Nanobody substitutions against a YbgC/FadM family thioesterase

The starting design is a 123-residue nanobody with no reliably predicted position on its target, a YbgC/FadM family acyl-CoA thioesterase from Alphaproteobacteria. All structures and effects described here come from computation, not experiment.

Target sequence: MKNHSMNIRVYYEDTDLGGVVYYANYLRFIERARSEWIREIGIDQIKMRDDEKIIFVVTKLKADYLVPASFDDVLTIASKIKVVSPVRAYFYQNIYRGEELLFKAEVCSSNTHC

Starting nanobody: EVQLVESGGGLVKPGGSLRLSCAASGFTVGDYDVAWFRQAPGKEREFVSAIYFPDIIYYADSVKGRFTISRDNAKNSLYLQMNSLRAEDTAVYYCAATDSNELTRDAKLFDVWGQGTLVTVSS

Computed backbone of the complex, before any changes:
Amino acid sequence: MKNHSMNIRVYYEDTDLGGVVYYANYLRFIERARSEWIREIGIDQIKMRDDEKIIFVVTKLKADYLVPASFDDVLTIASKIKVVSPVRAYFYQNIYRGEELLFKAEVCSSNTHC
Amino acid sequence: EVQLVESGGGLVKPGGSLRLSCAASGFTVGDYDVAWFRQAPGKEREFVSAIYFPDIIYYADSVKGRFTISRDNAKNSLYLQMNSLRAEDTAVYYCAATDSNELTRDAKLFDVWGQGTLVTVSS
Repeated sequence: MKNHSMNIRVYYEDTDLGGVVYYANYLRFIERARSEWIREIGIDQIKMRDDEKIIFVVTKLKADYLVPASFDDVLTIASKIKVVSPVRAYFYQNIYRGEELLFKAEVCSSNTHC
Repeated sequence: EVQLVESGGGLVKPGGSLRLSCAASGFTVGDYDVAWFRQAPGKEREFVSAIYFPDIIYYADSVKGRFTISRDNAKNSLYLQMNSLRAEDTAVYYCAATDSNELTRDAKLFDVWGQGTLVTVSS
């Protein structure tokens, strides 16, 4: 499975004083999407960590903040994966409000440096 | 092996309708960015419409309101419903797909192409 999408609603806890999503919280949104994706394809991250002693960590992130999200927006998080080796994968993640692109990121995940 | 095969082209009078189909094999159409392009005689290939993963739809201004792109994941197929056809819609229509990470209308960034189906709009 090379693609995944899910929806997240913006709550007050995600926003700053100006009512827009605090920039760091976009990273939490895309992490949640990656975790749900891994669960959907049947990978148990806890078993992988505990039984196989394998964990993957984010080693590099590029992000573009294009249009702010606001309280009560429903966001679509679209994720693609590109596996470049047994120990390194890139995630490409876009966040939309309807058809408007708000945020895009490239996330390198590895048990070694990218 | 990945393939796209277009069908449904033909001759139609101005104001008429046609429905183009594009059957995909070797990949799942719902996981890719999929698009229709067209090429009129003596002109460059131009963007018509796309469905970007997961369901983001764009239309070229020249076809907006008259054409409707759709996808049927169960049949692994892409469609273009063309209504209110005009003479300037005469072209070879191509379906295309890519798994790139960009929302692109540039034909050069699409990896998989069909052979095309001719649509002629004439009296």

Numbering runs sequentially along each chain, not by an antibody scheme. Each candidate makes substitutions in the parent sequence, the best nanobody so far.

Do Asp31Glu, Asp33Gln, Ile56Leu and Leu103Val, spread over all three binding loops (CDRs), leave predicted binding increased, decreased or unchanged? Without a settled pose, the original residues have no assignable contacts.

Result: Predicted binding is decreased. These fairly conservative substitutions leave the placement uncertain.

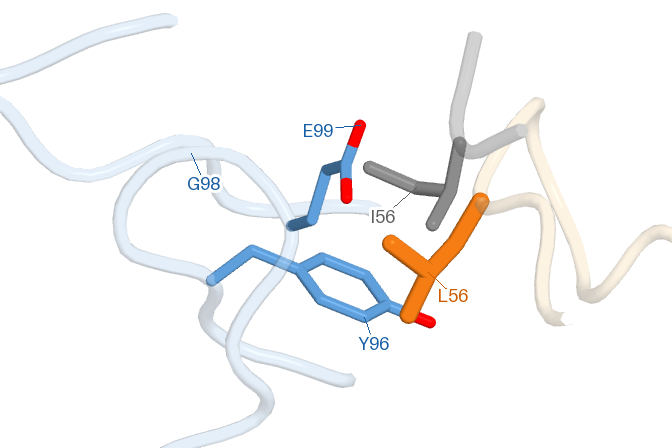
Ile56Leu near target Tyr96, Gly98 and Glu99, with the old side chain gray, the new one orange and target residues blue. Throughout, dashed lines are the polar contacts of just the one model drawn; some don't hold up in repeat predictions, and the text doesn't count them.

If Pro54Thr and Tyr58Asn in CDR2 are combined with Asp99Tyr and Leu103Trp in CDR3, does binding suffer?

Result: Yes, it is predicted to suffer. The bulkier, more aromatic CDR3 comes with no dependable pose.

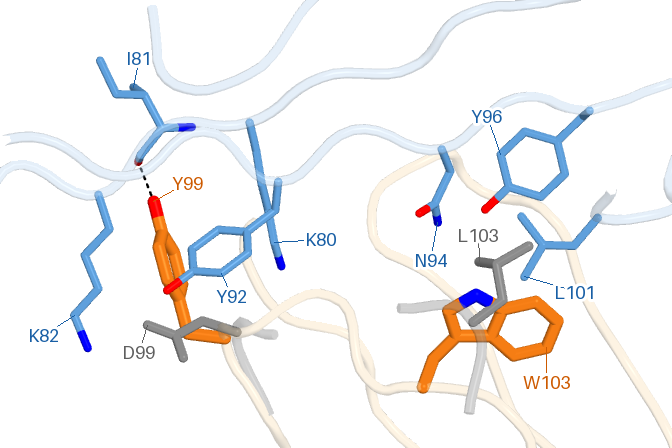
Asp99Tyr and Leu103Trp, with the parent overlaid on the candidate's pose, near target Lys80, Tyr92, Asn94 and Tyr96.

Do Asp31Gln, Phe53His, Pro54Trp and Leu103Ala, spanning the three loops, leave affinity intact?

Result: No, predicted affinity drops. There are no trustworthy contacts to explain why.

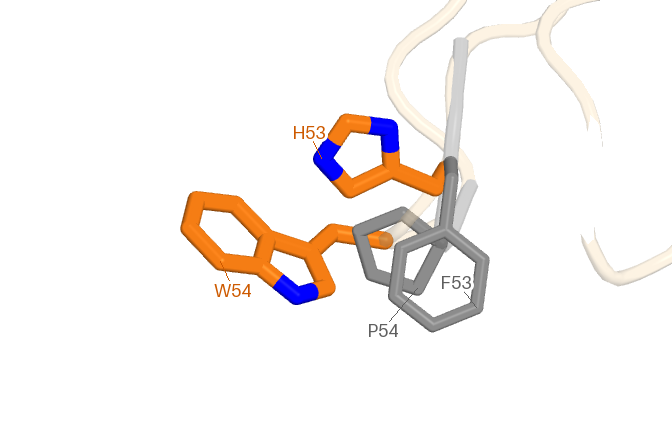
Phe53His and Pro54Trp, with the parent overlaid and no target residue close enough to draw.

Would a candidate with only Phe53Gln, in CDR2, bind less well than the parent sequence?

Result: Yes, less well in the model. The aromatic ring may be useful, though neither version has a definite placement.

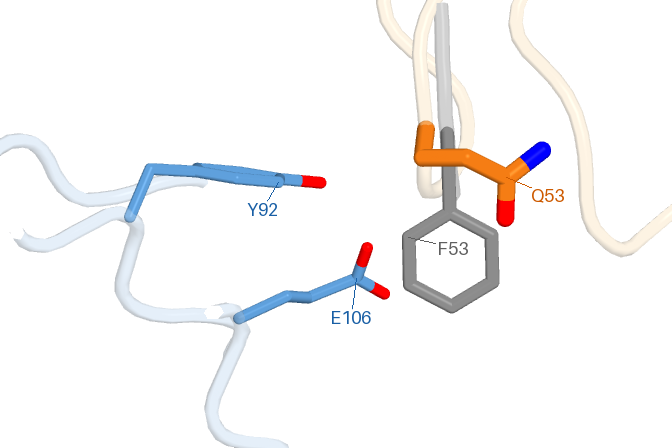
Phe53Gln, with the parent overlaid, near target Tyr92 and Glu106.

Does the nanobody bind better with Phe53Leu, Pro54Tyr and Ile56Tyr in CDR2 and Asp99Glu in CDR3?

Result: No, it is expected to bind worse, and its position remains unresolved.

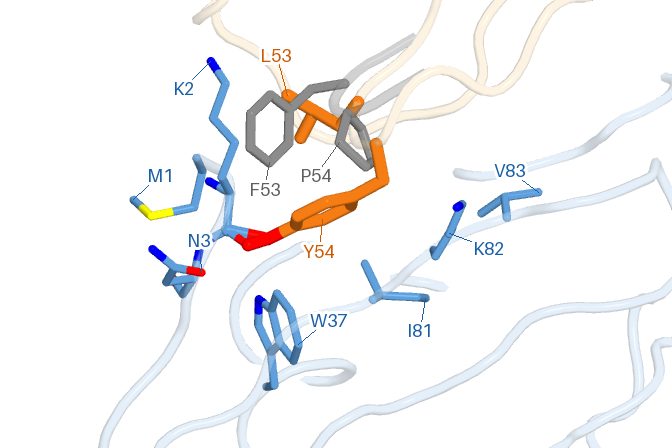
Pro54Tyr and Phe53Leu, with the parent overlaid, near target Met1, Asn3, Trp37 and Ile81.

With Tyr32Phe, Phe53Met, Tyr58Phe and Leu103Glu, again across all three loops, does the nanobody bind the target better or worse than the parent sequence?

Result: Worse, by prediction. No clear pose emerges, and the starting design remains the parent sequence.

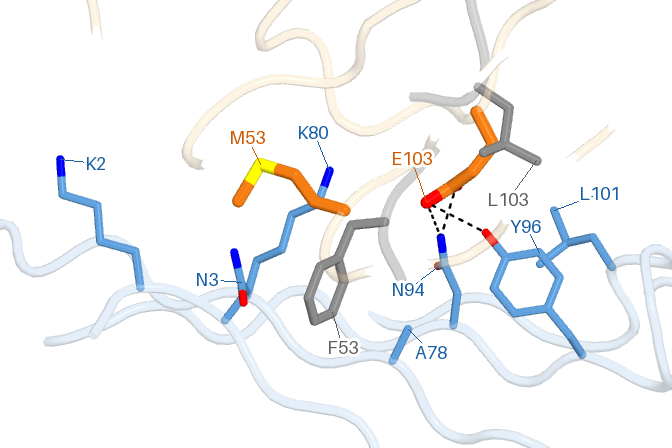
Phe53Met and Leu103Glu near target Asn3, Ala78, Lys80 and Tyr96.

Is binding increased, decreased or unchanged by Val34Met in CDR1 with Thr98Val, Asn101Leu and Glu102Asp in CDR3?

Result: Predicted binding is greatly increased, and all four substitutions carry forward. The nanobody now settles against the target's strands. Binder Leu101 packs against target Ala78, Ser79, Lys80, Tyr92 and Asn94, with backbone hydrogen bonds to Asn94 and Tyr96. Binder Asp102 forms a salt bridge with target Lys104, while Met34 and Val98 make no consistent contact. A nonpolar anchor beside a charge pair plausibly holds the loop in place, but this candidate cannot separate the four effects.

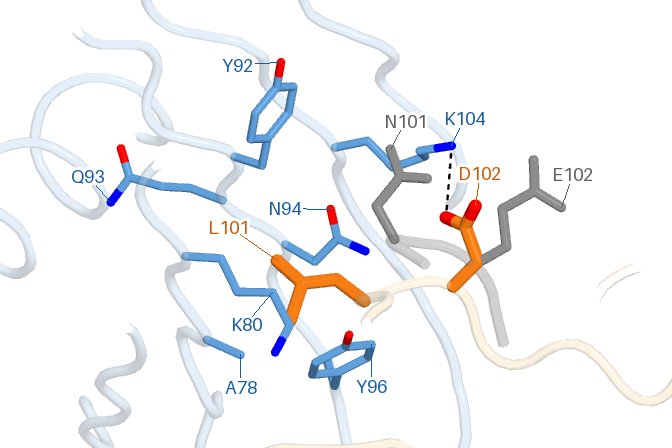
Asn101Leu and Glu102Asp, with the parent overlaid, near target Ala78, Lys80, Tyr92, Asn94 and Lys104.

Binder Leu103 rests against target Tyr96. If Leu103Arg is made, does binding suffer?

Result: Yes, modelled binding suffers badly. Arginine still meets Tyr96 and hydrogen-bonds to the target's Gly98 backbone, but binder Ile56 loses its packing with Tyr96 and binder Leu101 loses target Tyr92. The long, charged side chain probably disturbs the surrounding nonpolar fit.

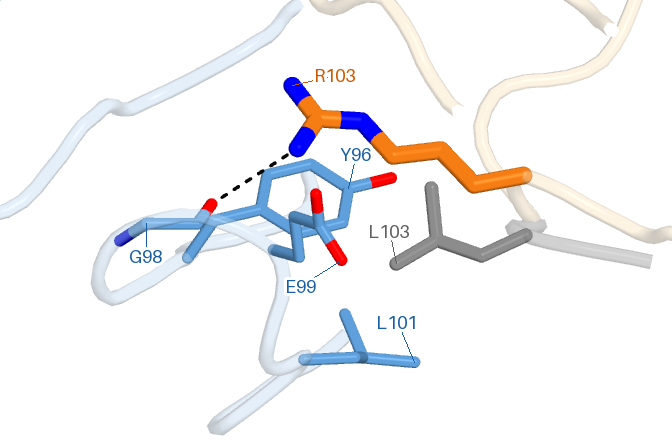
Leu103Arg beside target Tyr96, Gly98, Glu99 and Leu101.

In the binder, Asp55 has no lasting contact, Tyr58 lies against target Glu99, Ser100 grazes target Lys80, and Leu101 sits on the strands. Do Asp55Ser, Tyr58Arg, Ser100Gly and Leu101Pro leave affinity intact?

Result: Yes, computed affinity is about the same, and the parent sequence stays. Pro101 retains only the packing with target Tyr92. However, Arg58 forms a salt bridge with target Glu99 and bonds to its backbone, while target Lys80 gains a hydrogen bond from the Gly100 backbone and a salt bridge with binder Asp33. These polar gains may offset the lost leucine contacts.

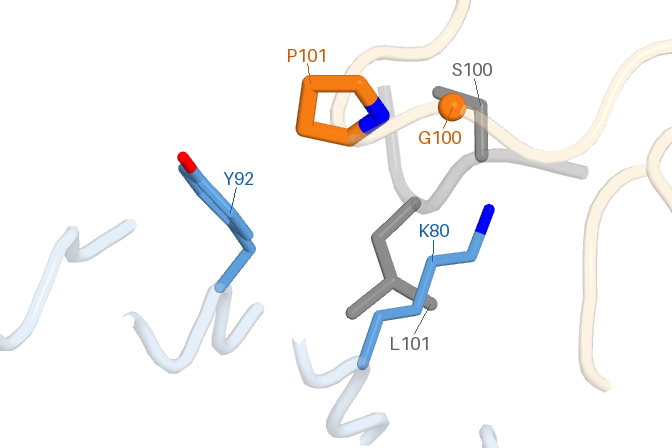
Leu101Pro and Ser100Gly, with the parent overlaid, near target Lys80 and Tyr92.

Binder Phe53 covers target Asn3, His4, Ser5 and Ala78. Would the Phe53Met candidate bind less well than the parent sequence?

Result: Yes, far less well by prediction, and the pose becomes unreliable. Methionine is also nonpolar, so this patch seems to need the flat, rigid ring as well as hydrophobicity.

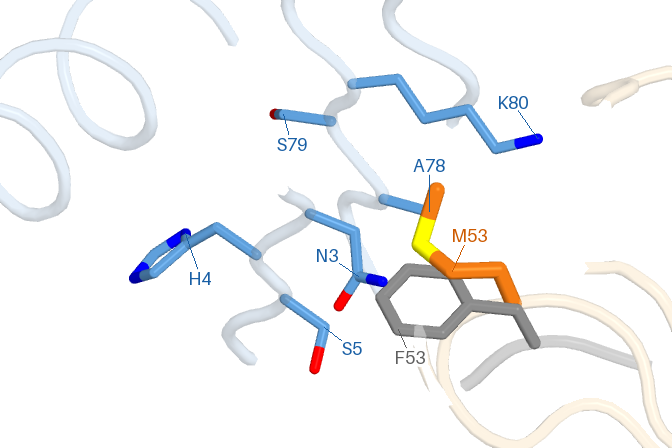
Phe53Met beside target Asn3, His4, Ser5 and Ala78.

The backbone of binder Asp31 bonds to target Asn3 and Lys80, binder Phe53 and Leu101 share target Ala78, and binder Asp102 pairs with target Lys104. Does the nanobody bind better with Asp31Glu, Phe53Arg, Leu101Tyr and Asp102Lys?

Result: No, predicted binding is far worse, with no settled placement. Losing the ring at 53 and facing Lys104 with another lysine are both plausible causes, though neither is isolated.

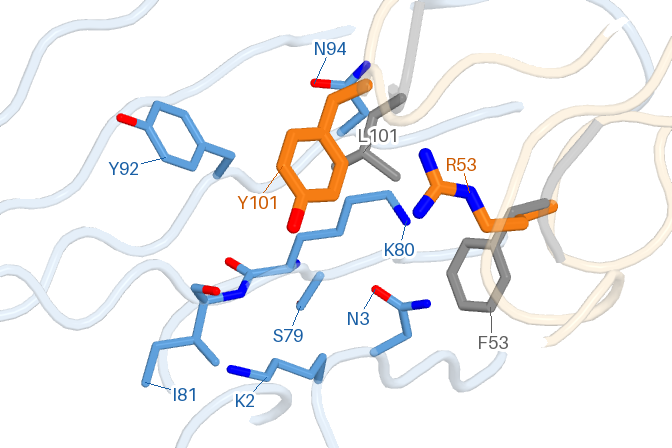
Leu101Tyr and Phe53Arg, laid onto the parent's pose, near target Asn3, Lys80, Tyr92 and Asn94.

Binder Leu101 spans target Ala78 to Lys80, Tyr92 and Asn94. Does Leu101Asn alone leave the nanobody binding the target better or worse than the parent sequence?

Result: Worse in the model. Asparagine keeps Tyr92 and makes backbone hydrogen bonds to target Asn94 and Lys104, but the wider packing disappears, and binder Leu103 loses target Tyr96. This reversal supports a share for leucine in the earlier gain, probably through its broader nonpolar surface.

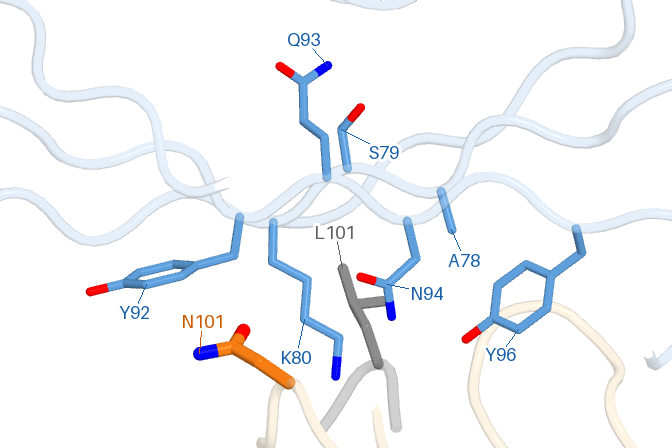
Leu101Asn among target Ala78, Ser79, Lys80, Tyr92 and Asn94.

Binder Asp31 and Asp99 both engage target Lys80, Asp99 through a salt bridge, while Ile57 brushes target Glu99 and Leu103 meets target Tyr96. Is binding increased, decreased or unchanged by Asp31Arg, Ile57Val, Asp99Glu and Leu103Ile?

Result: Computed binding is sharply decreased, and the pose is no longer dependable. Arginine may repel Lys80, although the three subtler substitutions could also spoil the fit.

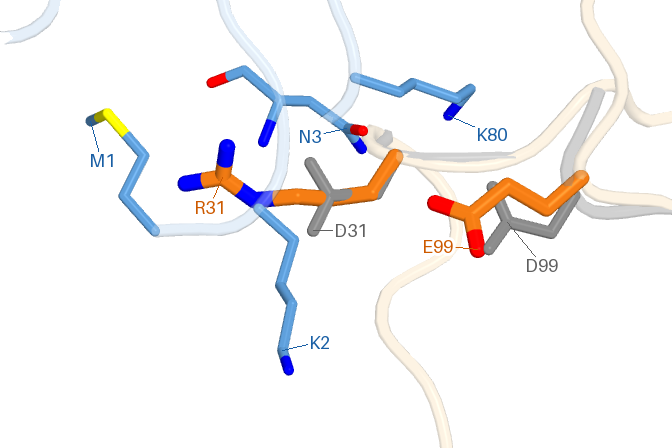
Asp31Arg and Asp99Glu, laid onto the parent's pose, near target Met1, Lys2, Asn3 and Lys80.

Binder Ser100, in CDR3, only skims target Lys80. If Ser100Thr is made, does binding suffer?

Result: No, predicted binding actually improves, and Thr100 joins the parent sequence. Threonine touches target Met1 and Lys80 only lightly. Elsewhere, binder Phe53 gains target Lys80, Pro54 shifts from target Thr76 to Ala78, and the Ile57 backbone bonds to target Glu99, while binder Asp31 and Tyr58 give up contacts. Threonine's own contacts explain little, but its branched side chain may steady the loop.

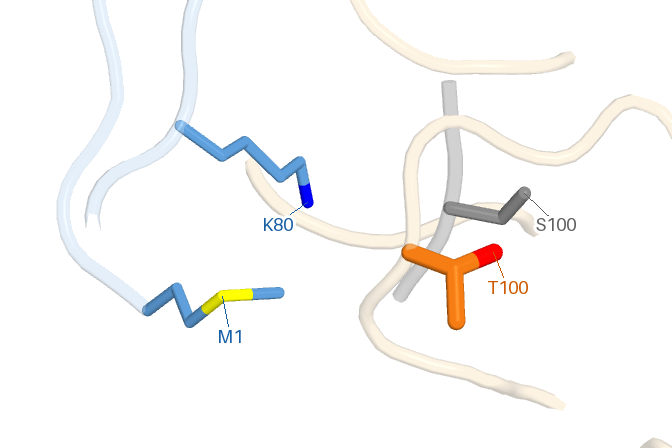
Ser100Thr beside target Met1 and Lys80.

Binder Tyr32 grazes target Lys80, binder Phe53 and Pro54 cover the patch around target Ala78, and binder Leu103 lies against the target's Tyr96 and Leu101. Do Tyr32Arg, Phe53Leu, Pro54Gly and Leu103Phe leave affinity intact?

Result: No, expected affinity drops steeply, leaving no reliable pose. This fits the other losses on replacing Phe53, and glycine may also loosen CDR2, but the effects cannot be separated.

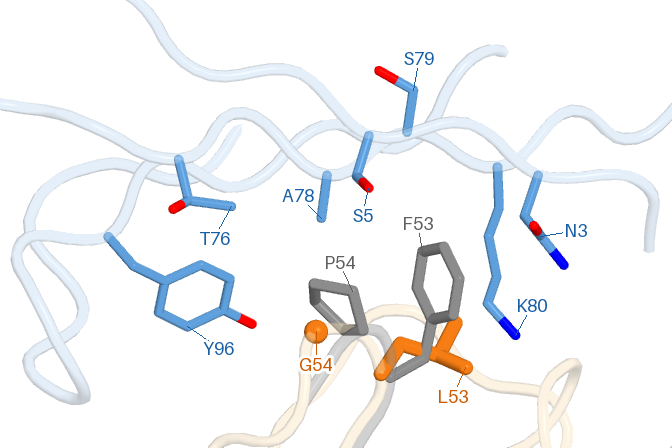
Phe53Leu and Pro54Gly, laid onto the parent's pose, near target Asn3, Ser5, Ala78 and Lys80.

Binder Ile56 touches target Tyr96 and Glu99, whereas Arg105, Ala107 and Lys108 in CDR3 have no persistent contact. Would a candidate with Ile56Lys, Arg105Glu, Ala107Pro and Lys108Arg bind less well than the parent sequence?

Result: No, it is predicted to bind better, and all four are kept. Lys56 retains isoleucine's partners, reaches target Thr76 and Gly98, and hydrogen-bonds to the Gly98 backbone. Binder Tyr58 bonds to the target's Glu99 backbone, and the backbones of binder Thr100 and Leu101 bond to target Lys80 and Lys104, respectively. Lysine's long stem and polar tip seem to suit the target's Gly98 loop, though the CDR3 substitutions may help indirectly.

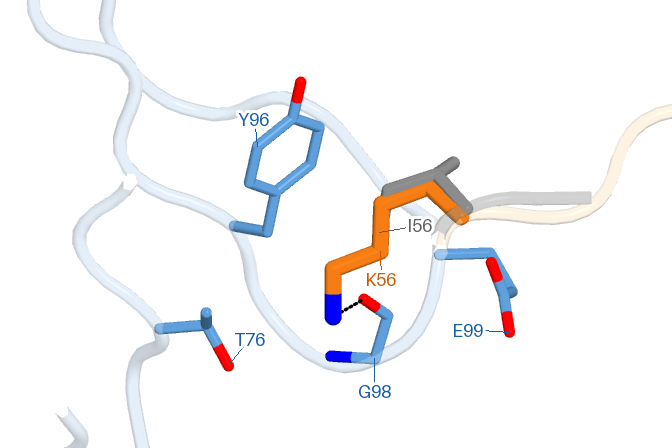
Ile56Lys beside target Thr76, Tyr96, Gly98 and Glu99.

The best design carries Val34Met, Ile56Lys, Thr98Val, Ser100Thr, Asn101Leu, Glu102Asp, Arg105Glu, Ala107Pro and Lys108Arg. Its interface is confidently modelled, and it is predicted to bind far better than the start.

Final sequence: EVQLVESGGGLVKPGGSLRLSCAASGFTVGDYDMAWFRQAPGKEREFVSAIYFPDKIYYADSVKGRFTISRDNAKNSLYLQMNSLRAEDTAVYYCAAVDTLDLTEDPRLFDVWGQGTLVTVSS

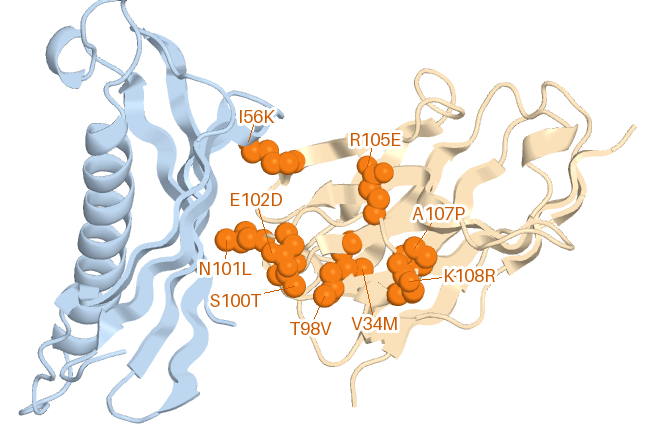
The final complex, with the target pale blue, the binder pale orange and side chains that differ from the start as orange spheres.

The predictions favor a binder that lays nonpolar side chains across the target's strands: phenylalanine at 53 over Asn3, Ala78 and Lys80, leucine at 101 between Ala78 and Tyr92, and leucine at 103 against Tyr96. Threonine is preferred to serine at 100. Less directly supported are the binder's Pro54, its Asp99 and Asp102 paired with target Lys80 and Lys104, and its Lys56 reaching the target's Gly98 loop.

The predictions disfavor replacing binder Phe53, even with methionine, and placing arginine at 103 or asparagine at 101. Proline at 101 is tolerated in a candidate that adds polar contacts elsewhere. Positive charges facing the target's lysines also look unfavorable, though that evidence comes only from combined substitutions.